Biochemist: The target is a bacterial quercetin dioxygenase-like cupin family protein.

Target sequence: MKQFTATAIALALFASTSAHAETSQFSQGGSRPSMKGPEATFTGLVAIDPLYSDNEHTSHTGGHVTFDPGARSAWHTHPAGQILIVTSGTGWVQEEGAEKRVMRPGDVIWCPPDVKHWHGATATTGVGHIAITNMKDGKNVSWMEKVSDEQYLD

Starting minibinder: MVEIIGFIRIMPYSLDDGSLYVFYYVLYKYNGEYHKRFIVEQQVKPGEKPLDDKELLKLAKKKIKEALKQ

Predicted complex (target, then binder):
Amino acid sequence: MKQFTATAIALALFASTSAHAETSQFSQGGSRPSMKGPEATFTGLVAIDPLYSDNEHTSHTGGHVTFDPGARSAWHTHPAGQILIVTSGTGWVQEEGAEKRVMRPGDVIWCPPDVKHWHGATATTGVGHIAITNMKDGKNVSWMEKVSDEQYLD
Amino acid sequence: MVEIIGFIRIMPYSLDDGSLYVFYYVLYKYNGEYHKRFIVEQQVKPGEKPLDDKELLKLAKKKIKEALKQ
Repeated sequence: MKQFTATAIALALFASTSAHAETSQFSQGGSRPSMKGPEATFTGLVAIDPLYSDNEHTSHTGGHVTFDPGARSAWHTHPAGQILIVTSGTGWVQEEGAEKRVMRPGDVIWCPPDVKHWHGATATTGVGHIAITNMKDGKNVSWMEKVSDEQYLD
Repeated sequence: MVEIIGFIRIMPYSLDDGSLYVFYYVLYKYNGEYHKRFIVEQQVKPGEKPLDDKELLKLAKKKIKEALKQ
């Protein structure tokens, strides 16, 4: 009994738990609530559409961010970096001490760990991009000061 | 109750004749949640103006009503 019964009980419990962990997940487009970019960390109107969260197998989050013309993030860093994939419109990205760069659909930007930067729309065009942001110790961003109009237009 | 937060305008490309395409989205709040929804695209020919907020408001209300029927 002990060998067979314990094995059968353990296998049944194990099968129950493993079925939970191994099923694919499908999240239909449009089914997830949006977020408004907080005024503390964004200038102008910004919509954030969560795509996915980190899980036991991955350590990154995904979101789609849409900026109205003139809208942009505050200066910030990512402890484990971030990938931006531009999907629509035209935007700007700048790391501290460097010249501002234009980003267009199809462009991919790697933002290295702890490099201070900002990104957003141009003054005349909105932009949309995916942000894939790596997690480190439960964190993925450190927000800093807002980008002033003078810095933004420079 | 629906609270319209604002509109987002994206110009993904221009055409050979100088026209601009503009995609318009509304950001609204309903039952404590934010929602972004596509309203309309517009081909803005040279000399034409983009849709103004009054026109966008009308179109957005229609789109939101349709979304809430689900």

Structural biologist: Every structure and binding outcome here is a computational prediction, not an assay result.

Biochemist: The first candidate is V22I, in the binder's second strand, where valine makes no steady target contact. Is it predicted to at least match the start?

Structural biologist: Yes, and to surpass it, so it becomes the baseline. Isoleucine makes no steady contact either, leaving the gain unexplained.

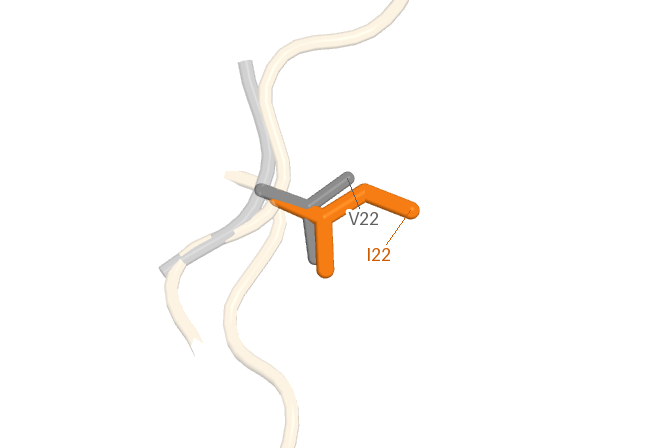
V22I, with no target residue close enough to draw; close-ups show old side chains gray, new ones orange and target residues blue. These views use one predicted model apiece and draw its polar contacts as dashes; the description keeps to bonds found in a majority of the models.

Biochemist: E33, in the third strand, rests against target P33. Would E33D be a step backward?

Structural biologist: Yes, predicted binding worsens sharply, and no reliable binding position emerges. Aspartate keeps the charge but is one carbon shorter, so reach may matter.

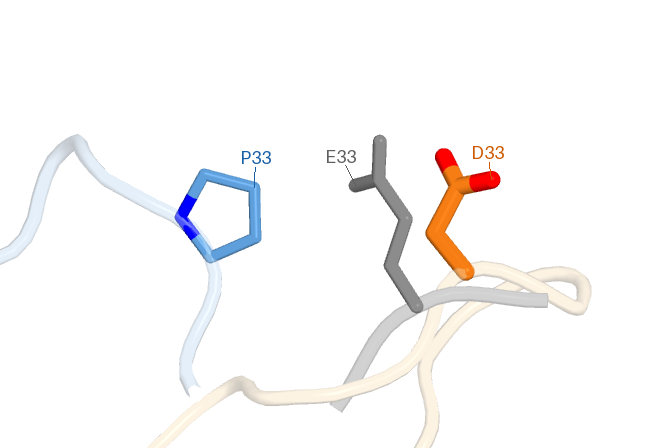
E33D laid onto the earlier design's pose, beside target P33.

Biochemist: I8, in the first strand, touches target L45, A47, T66 and D68. How would you classify I8L?

Structural biologist: As affinity-enhancing in the prediction, so it carries forward. Leucine keeps those contacts except A47. Moving the branch farther from the backbone may suit this partly hydrophobic patch.

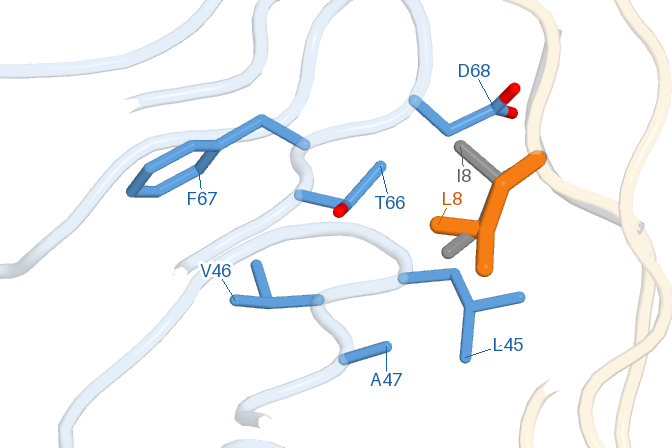
I8L among target L45, V46, A47, T66, F67 and D68.

Biochemist: L27, in the second strand, lies against target K36 and A47. Does L27Q gain or lose affinity?

Structural biologist: It loses heavily in the model, which cannot place it with confidence. A polar amide is probably a poor partner for alanine's methyl group and lysine's hydrocarbon stem.

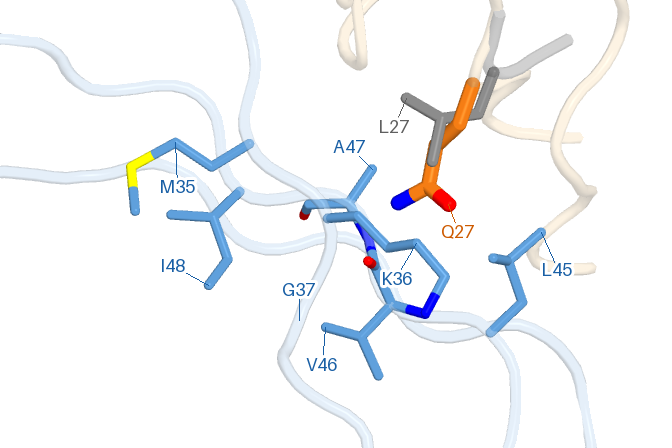
L27Q laid onto the earlier design's pose, near target K36 and A47.

Biochemist: R9, in the first strand, has a salt bridge and a backbone hydrogen bond to target D68, and pairs backbones with target G126. Does R9Q hold up to the baseline?

Structural biologist: No, it is predicted to fall far short. Only the hydrogen bond to D68 survives, and binder M11 loses target T125. Neutral glutamine cannot form the salt bridge, a likely cause.

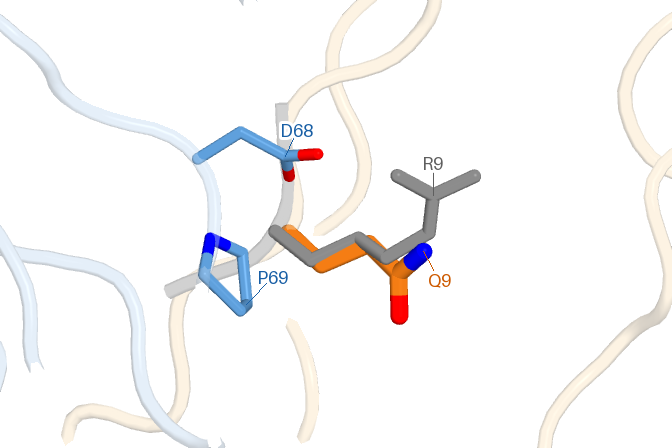
R9Q beside target D68 and P69.

Biochemist: Y13, in the loop after that strand, has no steady target contact. Would Y13E set us back?

Structural biologist: No, it is a predicted step forward, and we keep it. Glutamate forms a salt bridge with target R104, touches target T90 and hydrogen-bonds to it through the backbone. Binder P12 gains target G89, and the pairing with target G126 shifts from R9 to M11. The new charge pair plausibly anchors the loop.

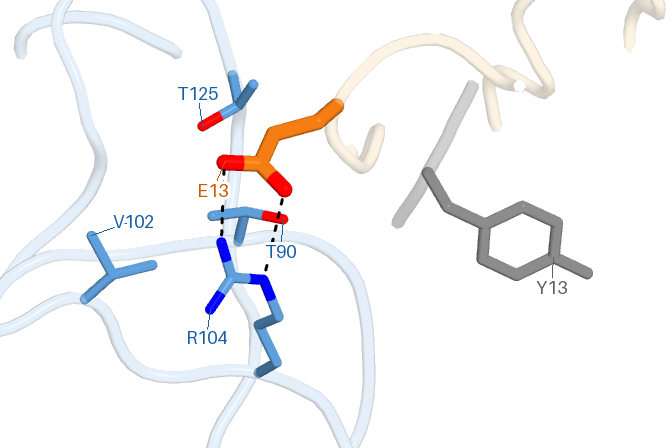
Y13E near target T90 and R104, with the old binder laid onto the new pose.

Biochemist: H35, in the third strand, only grazes target S34. Is H35S enhancing, reducing or neutral?

Structural biologist: Strongly affinity-reducing, by prediction, with no dependable bound arrangement. So slight a contact doesn't explain that; histidine may help shape its own strand.

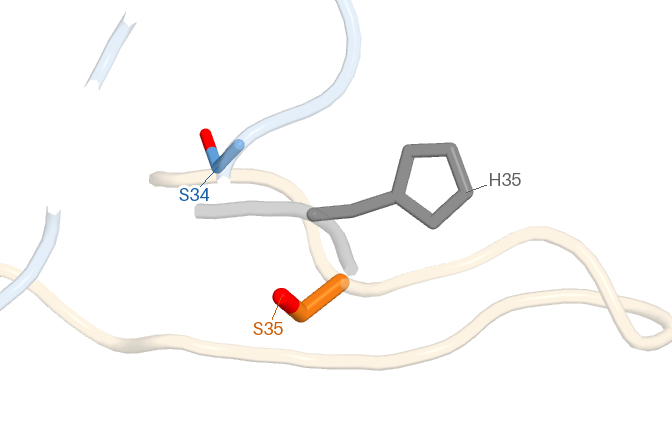
H35S beside target S34.

Biochemist: Loop residue P12 sits against target G89. Does P12Y gain or lose affinity?

Structural biologist: Neither; predicted affinity is about the same, and proline stays. Tyrosine touches target S88 and G89 and hydrogen-bonds to the G89 backbone. Binder L8 and R9 gain contacts while I10, M11 and E13 each lose one, so the effects may cancel.

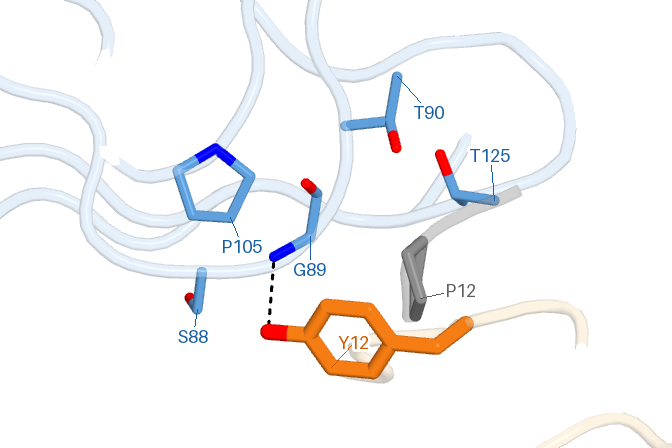
P12Y near target S88, G89 and T90.

Biochemist: Back to R9, with its salt bridge and backbone hydrogen bond to target D68. Is R9Y at least as good as the baseline?

Structural biologist: No, its computed binding is far weaker. The hydrogen bond remains and L8 regains target A47, but the salt bridge goes, and binder residues 11 to 13 lose contacts. Both uncharged replacements fare badly, suggesting the positive charge matters.

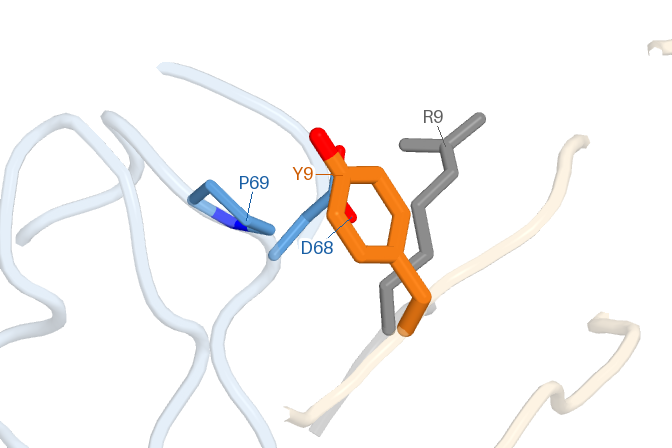
R9Y beside target D68 and P69.

Biochemist: I10, in the first strand, contacts target T66, S88, G126 and V127. Would I10V be a step backward?

Structural biologist: No, modelled binding improves, giving a new baseline. Valine keeps only S88 and V127, while binder L8 picks up target A47. Being smaller but still beta-branched, it may let the strand settle more comfortably.

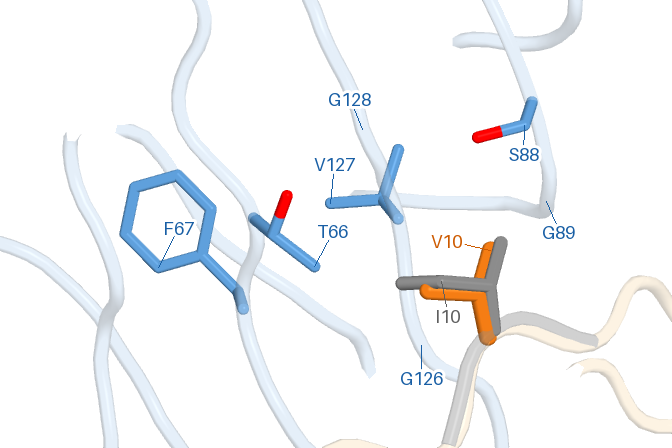
I10V near target T66, S88, G126 and V127.

Biochemist: M11, next along the strand, touches target P69 and T125 and pairs backbones with target G126. Where does M11I fall?

Structural biologist: It is predicted to reduce affinity, so methionine stays. Isoleucine retains T125 and G126 but misses P69, and binder V10 and P12 lose target V127 and G89. Methionine's longer, flexible chain probably spans this spot better.

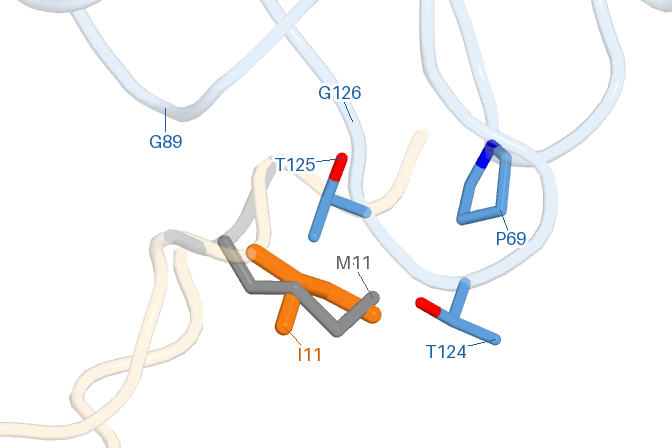
M11I near target P69, T125 and G126.

Biochemist: P12 still touches target G89. With V10 now in place, does P12Y gain or lose?

Structural biologist: It loses predicted affinity. This time tyrosine finds no steady contact. V10 loses target V127, M11 loses target P69, and the G126 pairing reverts to R9. The ring's fit seems to depend on its neighbours, and in neither setting does it beat proline.

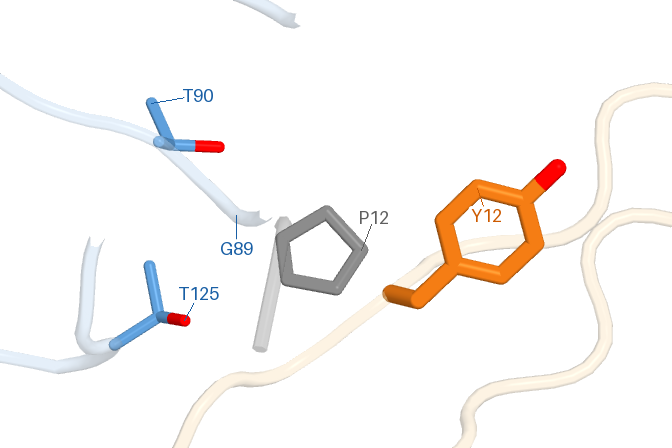
P12Y near target G89, T90 and T125.

Biochemist: A67, in the binder's helix, has no steady target contact. Does A67V match the baseline or better?

Structural biologist: No, it falls short in the prediction. Valine makes no steady contact either, yet M11 loses target P69 and E13 its hydrogen bond to target T90. Valine is bulkier and less suited to helices, so it may disturb the fold.

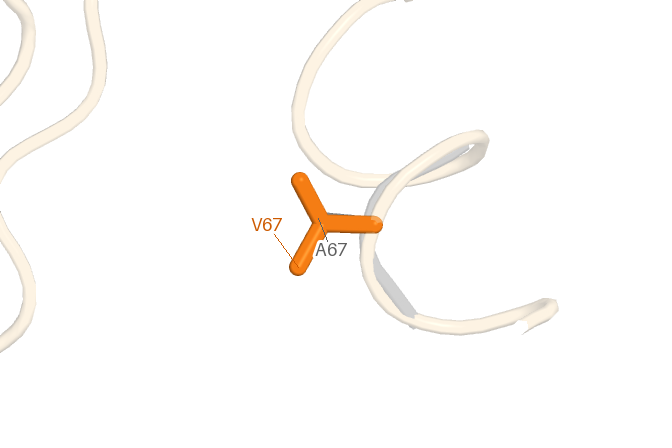
A67V, with no target residue close enough to draw.

Biochemist: I5, in the first strand, leans on target K36. Would I5E cost us ground?

Structural biologist: No, the prediction is more like standing still, and we keep isoleucine. Glutamate forms a salt bridge with that lysine, while L8 loses target A47. An exposed charge pair may be worth no more than the packing it replaces.

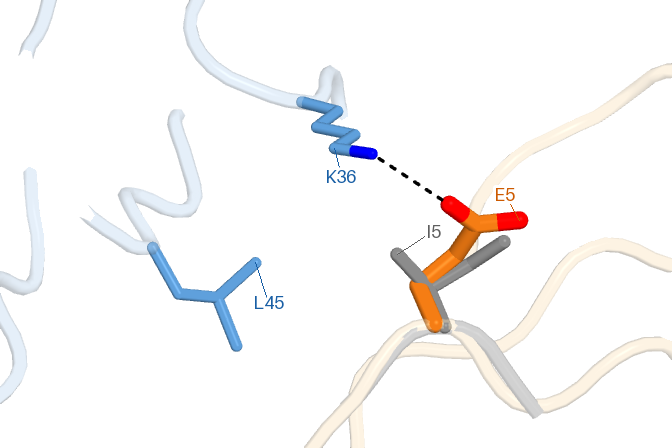
I5E beside target K36 and L45.

Biochemist: L8 now touches target L45, V46, A47, T66 and D68. How do you classify L8M?

Structural biologist: As strongly affinity-reducing in the model. Methionine trades D68 for target F67, while V10 loses target V127 and M11 loses target P69 and G126. The longer, unbranched chain may nudge the strand out of place.

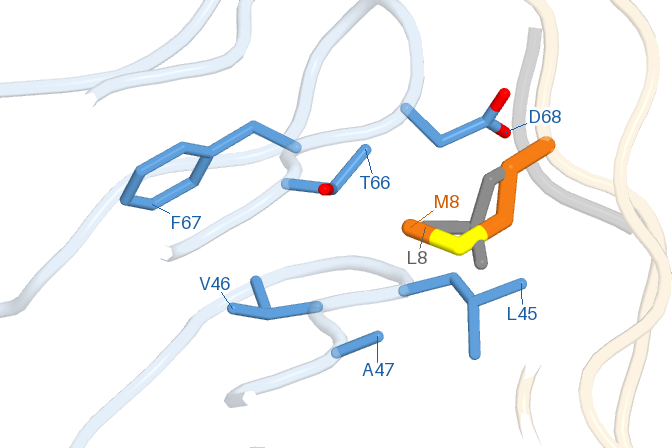
L8M among target L45, V46, A47, T66, F67 and D68.

Biochemist: K54, in the helix, makes no steady target contact. Does K54E gain or lose affinity?

Structural biologist: Neither; computed affinity is essentially conserved, and lysine stays. Glutamate also has no steady partner on the target, which probably explains why reversing the charge matters little.

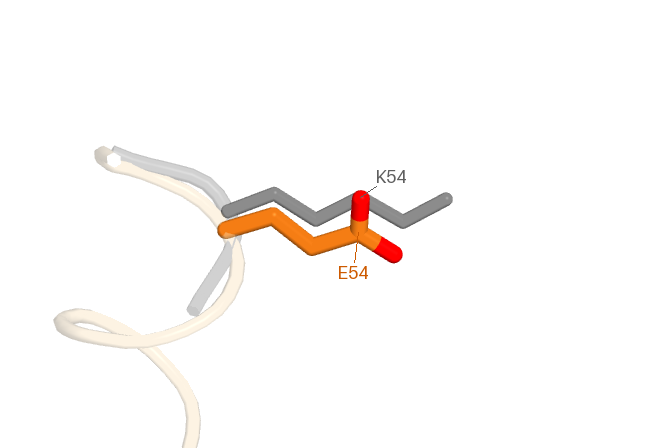
K54E, with no target residue close enough to draw.

Biochemist: Which design is best overall?

Structural biologist: The one carrying I8L/V22I/Y13E/I10V. It is predicted to bind far better than the start, with a confidently modelled interface.

Final sequence: MVEIIGFLRVMPESLDDGSLYIFYYVLYKYNGEYHKRFIVEQQVKPGEKPLDDKELLKLAKKKIKEALKQ

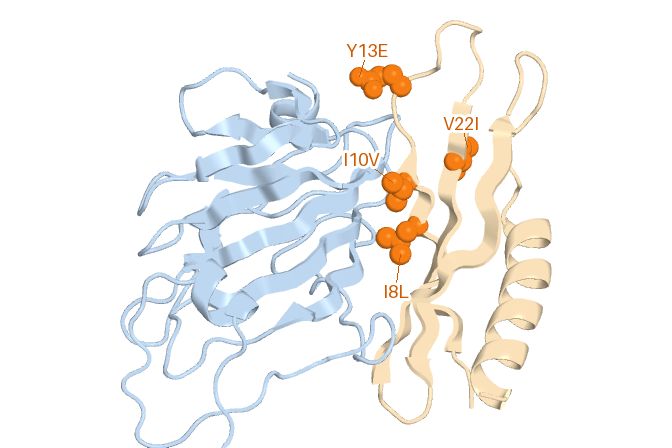
The final complex, with the target pale blue, the binder pale orange and side chains that differ from the start as orange spheres.

Biochemist: So what does this target want from a binder?

Structural biologist: The predictions favor a closely fitted first strand: leucine at 8 against target L45, V46, A47 and T66, compact valine at 10 against S88 and V127, and methionine at 11 reaching P69 and T125 while pairing backbones with G126. They also favor two charge pairs, binder R9 with target D68 and binder E13 with target R104, with proline kept at 12.

Elsewhere they favor hydrophobic L27 against target K36 and A47, and full-length E33 against target P33. Binder Y34 pairs backbones with target S34, and binder K36 forms a salt bridge with target D49, though neither is varied here. Position 5 accepts isoleucine or glutamate, and isoleucine is preferred at 22 despite no steady contact.

The models argue against uncharged residues at 9, a polar one at 27, shorter ones at 33 or 35, methionine at 8, isoleucine at 11, tyrosine at 12 alongside V10, and valine at 67.